# Fitting an antibody to a Rho-binding antiterminator

The starting design is an antibody Fv that sits across a helix and a neighbouring strand of its target, the Rho-binding antiterminator from Piscirickettsiaceae. All structures here are predicted, and every binding outcome is computed from their interfaces rather than measured.

Target sequence: MPIACDLYSQLELAAMRGQTVELYANNDLRYRGPISTLATEKGKEYLVTPEQQKIPLEEIDRIETLN

Starting design: VH: QVHLEESGGGLVKPGGSLRLSCVASGFTFSSSAMSWIRQAPGKGLEWLSYISRDGSIISNADSMKGRFTISRDNARSSLYLQVHSLRVEDTAVYYCARGLLNVIVLDDEGQHWGQGTLVTVSS VL: QSALTQPPSASGTPGQRVTISCSGSSSNIGRFIVHWYQQLPGTAPKLLIYSDSNRPSGVPDRFSGSRSGTSASLAISGLRSEDEADYYCAATDQKDMSYVFGTGTKVTVL

Structure prediction before any mutation:
Amino acid sequence: MPIACDLYSQLELAAMRGQTVELYANNDLRYRGPISTLATEKGKEYLVTPEQQKIPLEEIDRIETLN
Amino acid sequence: QVHLEESGGGLVKPGGSLRLSCVASGFTFSSSAMSWIRQAPGKGLEWLSYISRDGSIISNADSMKGRFTISRDNARSSLYLQVHSLRVEDTAVYYCARGLLNVIVLDDEGQHWGQGTLVTVSS
Amino acid sequence: QSALTQPPSASGTPGQRVTISCSGSSSNIGRFIVHWYQQLPGTAPKLLIYSDSNRPSGVPDRFSGSRSGTSASLAISGLRSEDEADYYCAATDQKDMSYVFGTGTKVTVL
């Protein structure tokens, strides 16, 4: 399932603010860390980490921002 | 193929107003953040404004000084920039583009800008 | 409005290496990644390097980028006539939540 628009907007804000995030799919933690950039490639959406890993945003249904 | 087509430019007197439009095709417009950028003749690039995919987040450059308003119509795959109180220094080519800020698009050889529309502000 | 500082020009002969500096501050390059854009004469800019050092598909490996501290650098190795263009760095600036382009560098192939 593509990430919901409101959740994606939370990631956009977190990236603009330099915040750390936690990404969940069905209560499973899929990523905790900073956002280097958000990217779209071949119609799929990713969070790119400072280590240049692409974390898929498909199936993400909850996001927490950490200050 | 991804295509962005700007329109609405032209010759306008100082103090005038224009509405710039950008029509998108070849991608899901409603899933893409968008920006407006301008380039004065012989000068560099200046980012103006950003709007998130659902319009809930808008960020504007200080240079706009409240004179420019970004908006979008996802049903018509269209992005807009309303420009008011135009000054000679607003003379530029105005581009629309996907993303910017902390959002990028890696498809299609990295080409996600329109070809621009010229605004000339002159007495 | 803030801008990232670049040299106004750079030049080389075919086959040479050219580097372009991009100087910013703690609120932009010091916190956020740098993208580079290439603008060929008479065209819209296109993404050349993203997230400091990555090349999109279709960009030759003779283009490379790096970021350190509050500065970034673009290198063009094996300079070719088709590399004659304007080059811009860009980054988010947290101070005013804006996007800031560099001042631009015209690369000339001699």

Numbering runs sequentially along each chain. CDR-H2 covers the helix: heavy Tyr50 hydrogen-bonds to target Glu12, heavy Ile57 lies along the helical face, and heavy Arg53 reaches across to target Glu45. CDR-H3 pairs backbone to backbone with the strand at target Leu38 and Thr40. The light chain lines the rim, near target Met16, Arg17 and Ser36.

## The heavy chain along the helix and strand

With heavy S52L, predicted affinity falls. Serine only grazes target Ser9 and Glu12, whereas leucine presses against Glu12. Meanwhile, heavy Ser56 and Ile57 lose their contacts with target Ser9, suggesting that the extra bulk shifts the loop.

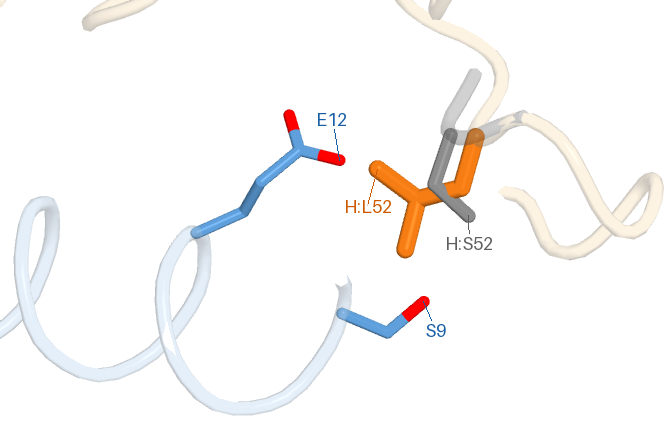
Heavy S52L beside target Ser9 and Glu12, with the old side chain gray, the new one orange and target residues blue. Each close-up shows one of several predicted models, with close polar atoms joined by dashes; the text counts only contacts that most of the models share.

Heavy I57G is a poorer predicted binder than the start. Isoleucine covers target Ser9, Glu12, Leu13 and Met16, while glycine merely brushes Leu13. Removing the side chain probably leaves this partly hydrophobic face exposed.

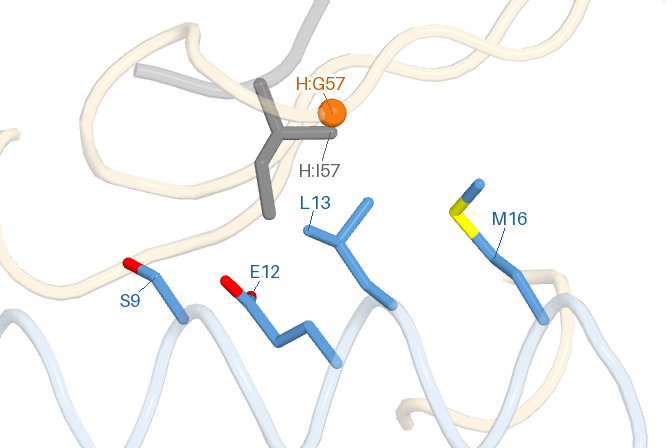
Heavy I57G with target Ser9, Glu12, Leu13 and Met16.

Heavy V103L, in CDR-H3, ranks worse. Both side chains rest against target Leu38, so the contacts do not explain the drop.

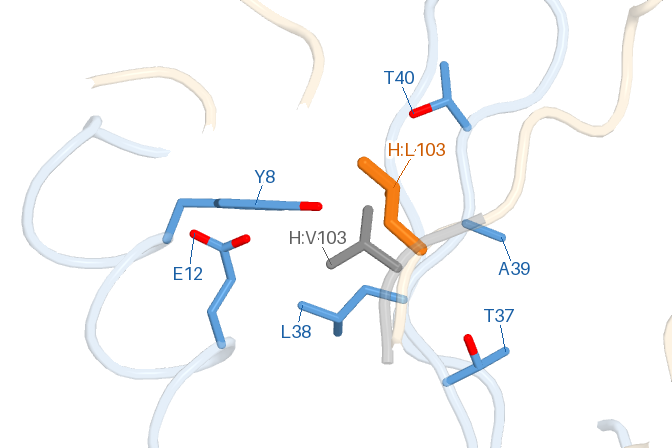
Heavy V103L near target Tyr8, Glu12 and Leu38.

Combining heavy Y50N/D54Y/N102V/D107T is predicted to be very harmful. It replaces the tyrosine that bonds to target Glu12, along with residues touching target Ala15 and Glu41. The design cannot be placed reliably on the target, so its new contacts are unknown, and no single substitution can be blamed.

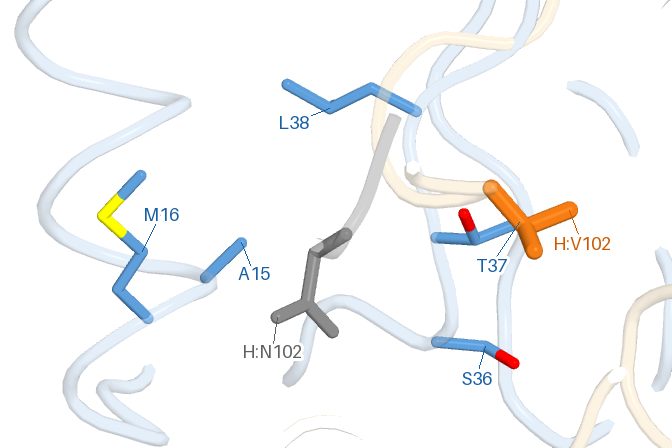
Heavy N102V, laid onto the earlier pose, near target Ala15, Met16, Thr37 and Leu38.

Heavy R53Y lowers predicted affinity. Arginine lies against target Cys5 and Tyr8 and forms a salt bridge with Glu45. Tyrosine touches target Cys5, Asp6 and Ser9, but a neutral ring cannot replace the charge pair, which may account for the loss.

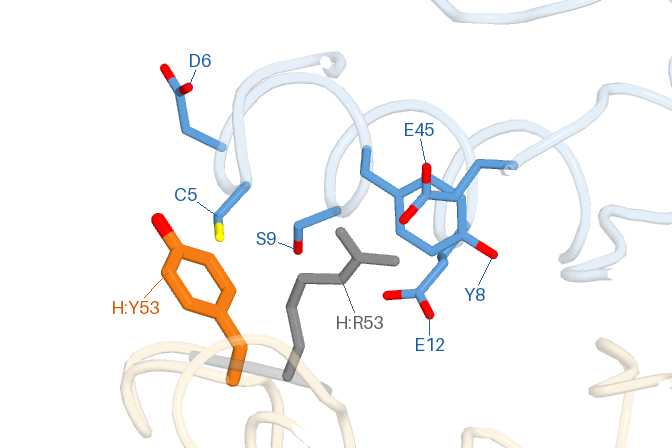
Heavy R53Y among target Cys5, Asp6, Tyr8, Ser9 and Glu45.

Heavy S52Y with light S53G ranks far worse, and no dependable binding arrangement emerges. The heavy serine only skims the helix, and the light one has no steady target contact. Crowding at heavy position 52 would fit the leucine result, though this pair does not isolate it.

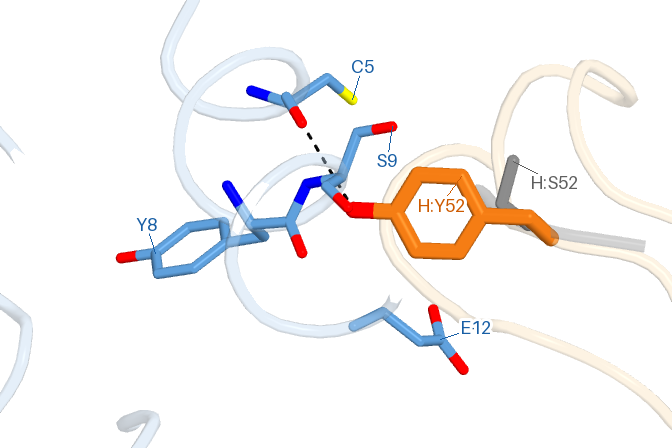
Heavy S52Y near target Cys5, Tyr8, Ser9 and Glu12.

Heavy R53E is predicted to be harmful. Glutamate still touches target Tyr8, but loses the bridge to Glu45 and brings a negative charge close to Glu12. This acidic patch appears to prefer a positive partner.

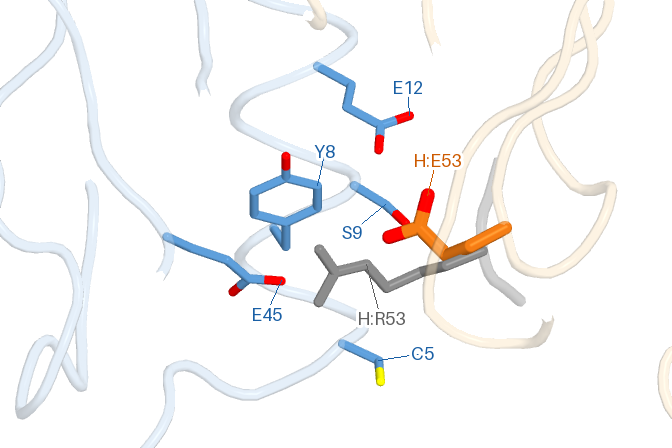
Heavy R53E with target Tyr8, Glu12 and Glu45.

## The light-chain rim and the helix face

With light I33V, predicted affinity rises, and this design replaces the start as the running best. Valine is one carbon smaller and touches target Ser36 just as isoleucine does, so the contacts leave the gain unexplained.

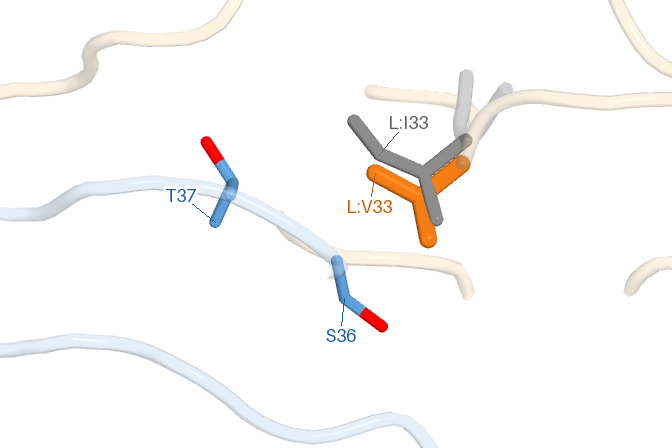
Light I33V beside target Ser36 and Thr37.

Adding heavy R53F/L101V gives a far poorer predicted binder. Phenylalanine keeps the contacts with target Cys5 and Tyr8 but loses the salt bridge, while valine, like leucine, meets target Met16. The missing charge fits the earlier arginine replacements, although the shorter side chain at heavy position 101 may also contribute.

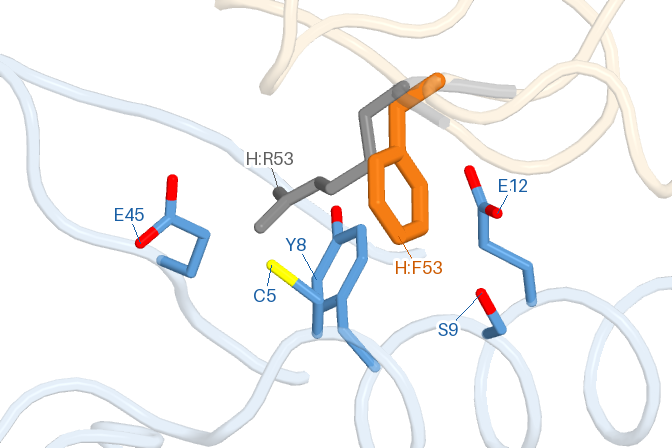
Heavy R53F with target Cys5, Tyr8 and Glu45.

## CDR-H3 and its neighbouring loops

Heavy N102P/V105I is predicted to be harmless, ranking about level with the running best, and is not kept. Proline gives up the hydrogen bond that asparagine now makes to the backbone of target Met16, but nestles against Glu12, Ala15 and Met16 and preserves the strand pairing. Isoleucine, like valine, hardly reaches target Thr40.

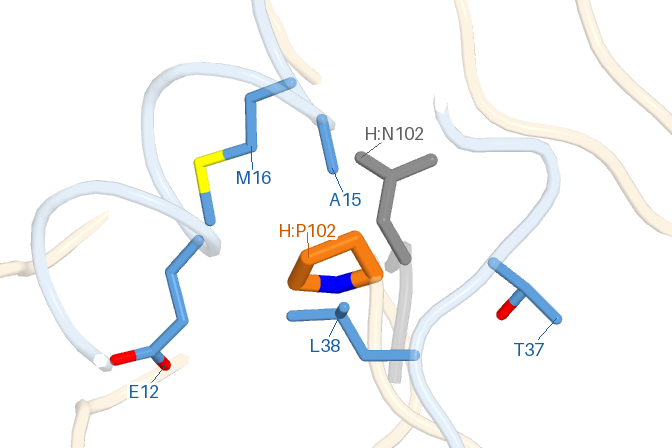
Heavy N102P among target Glu12, Ala15, Met16, Thr37 and Leu38.

Heavy N102V with light Q94S ranks better, and both join light I33V in the running best. Valine contacts target Ala15 and Met16 while keeping the backbone bonds to Thr37 and Leu38. Serine drops glutamine's hydrogen bond to the backbone of target Arg17. A nonpolar side chain plausibly suits the alanine and methionine, but either substitution could be responsible.

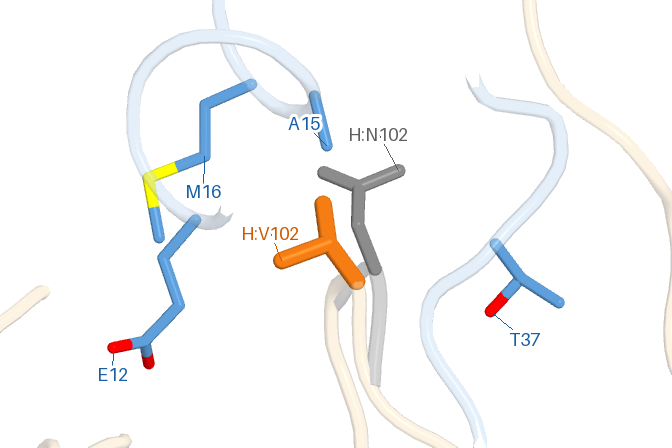
Heavy N102V beside target Glu12, Ala15, Met16 and Thr37.

For heavy D54G/I57L/L106Y with light F32L, predicted affinity falls sharply. Heavy Gly54 largely lets go of target Cys5, heavy Leu57 loses target Ser9, and heavy Tyr106 loses target Ala39. Light position 32 makes only glancing contact before and after. Several small packing losses may be adding up.

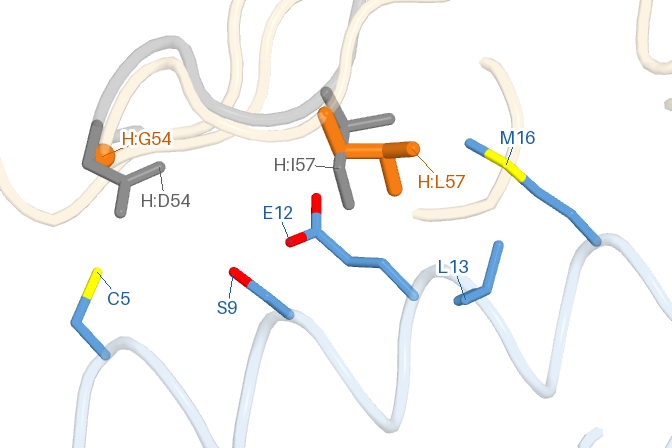
Heavy I57L and D54G with target Cys5, Ser9, Glu12, Leu13 and Met16.

Heavy L101Y/V105I/L106I with light F32Y is predicted to be helpful, and all four enter the running best. Heavy Tyr101 stays on target Met16, heavy Ile105 settles against target Thr40, and heavy Ile106 trades side-chain packing for an added backbone bond to target Lys42. Light Tyr32, with its new hydroxyl, hydrogen-bonds to the backbone of target Ala15 and Gly18.

Nearby, heavy Asp107 loses its contacts, heavy Asp108 gains a salt bridge to target Lys42, and light Val33 pairs with the backbone of target Ser36. The extended backbone pairing may explain the gain, but credit belongs to the set.

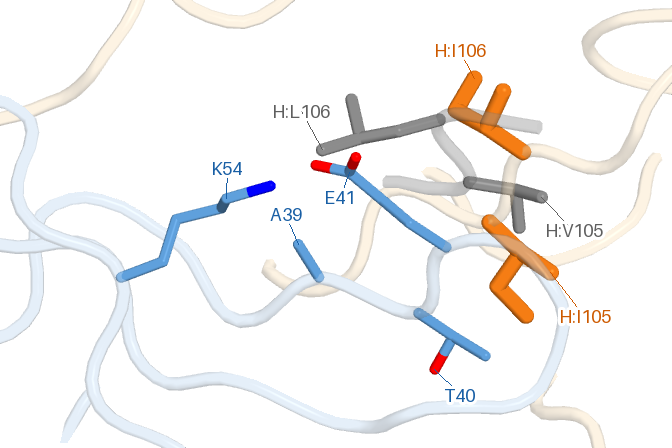
Heavy L106I and V105I near target Ala39, Thr40 and Glu41.

## Helix contacts and the strand edge

Heavy I57V with light Y32H leaves predicted affinity about unchanged, so the running best stands. Valine loses target Glu12 but still covers Ser9, Leu13 and Met16, unlike the earlier glycine. Histidine exchanges tyrosine's hydrogen bonds for one to the backbone of target Ser36. With heavy Ser56 also bonding to target Ser9, gains and losses may balance.

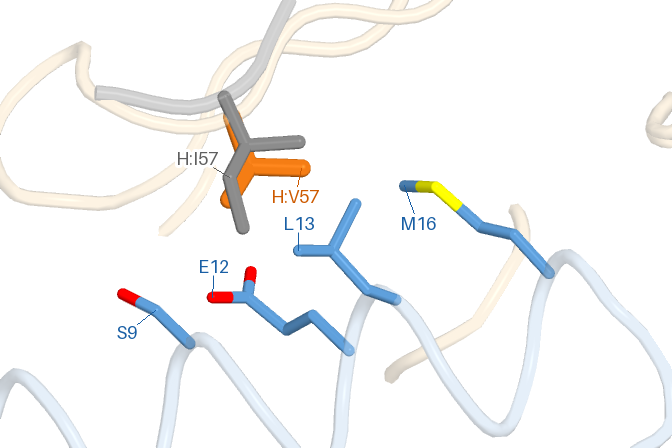
Heavy I57V against target Ser9, Glu12, Leu13 and Met16.

Heavy Y50K/R53N/I104S/I105Y ranks far worse and has no reliable modelled placement. It replaces the side chains holding target Glu12 and Glu45, along with those resting on target Ala39 and Thr40. Disturbing the helix and strand contacts together is a likely cause.

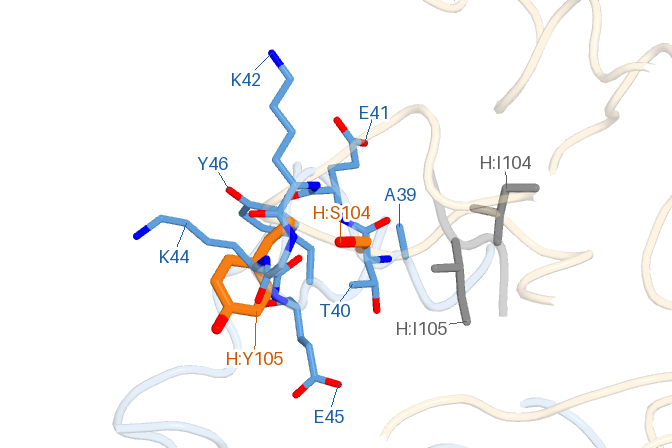
Heavy I104S and I105Y, laid onto the earlier pose, near target Ala39, Thr40, Glu41 and Lys42.

Heavy Y50L/S52G/R53F/D108W is a much poorer predicted binder, and its position on the target is too uncertain to read. The new side chains cannot reproduce the hydrogen bond to target Glu12 or the salt bridges to target Glu45 and Lys42. Hydrophobic replacements seem ill suited to these charged partners, though their individual effects are unresolved.

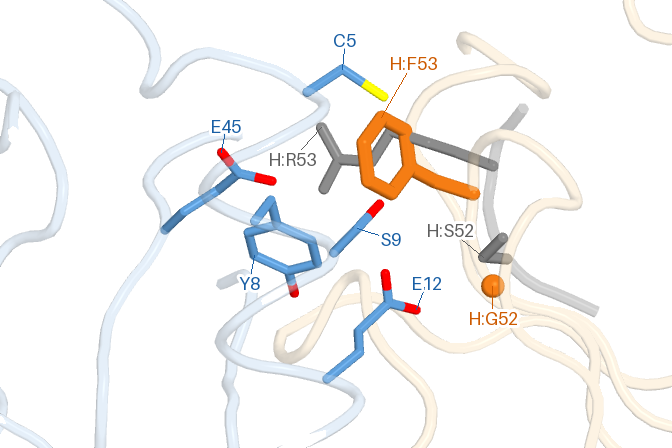
Heavy R53F and S52G, laid onto the earlier pose, near target Cys5, Tyr8, Glu12 and Glu45.

## The whole interface

The best design overall carries heavy L101Y/N102V/V105I/L106I and light F32Y/I33V/Q94S. It is a far better predicted binder than the start, with a confidently modelled interface.

Final design: VH: QVHLEESGGGLVKPGGSLRLSCVASGFTFSSSAMSWIRQAPGKGLEWLSYISRDGSIISNADSMKGRFTISRDNARSSLYLQVHSLRVEDTAVYYCARGLYVVIIIDDEGQHWGQGTLVTVSS VL: QSALTQPPSASGTPGQRVTISCSGSSSNIGRYVVHWYQQLPGTAPKLLIYSDSNRPSGVPDRFSGSRSGTSASLAISGLRSEDEADYYCAATDSKDMSYVFGTGTKVTVL

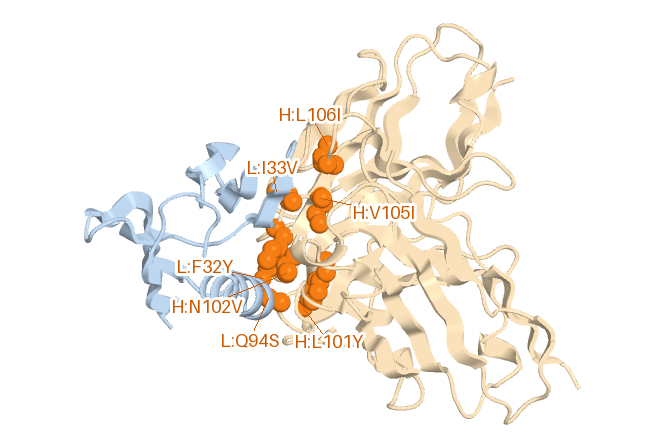
The final complex, with the target pale blue, the binder pale orange and side chains that differ from the start as orange spheres.

Around the helix, the predictions favor keeping heavy Arg53 opposite target Glu45, a small serine at heavy position 52, and isoleucine or perhaps valine at heavy position 57 over target Leu13 and Met16. Heavy Tyr50 looks worth keeping for its bond to target Glu12, although it is never changed alone.

Along the strand, they favor CDR-H3 backbone pairing with target Leu38, Thr40 and Lys42. The best design uses valine and isoleucine, both natural strand formers, at heavy positions 102 to 106, flanked by heavy Tyr101 on target Met16 and heavy Asp108 opposite target Lys42. At the rim, they favor light Val33, the only substitution predicted to help on its own, and accommodate a hydrogen-bonding ring at light position 32.

The predictions argue against bulk at heavy position 52, a neutral ring or negative charge at 53, glycine at 57 and leucine at 103, and against replacing several polar anchors at once.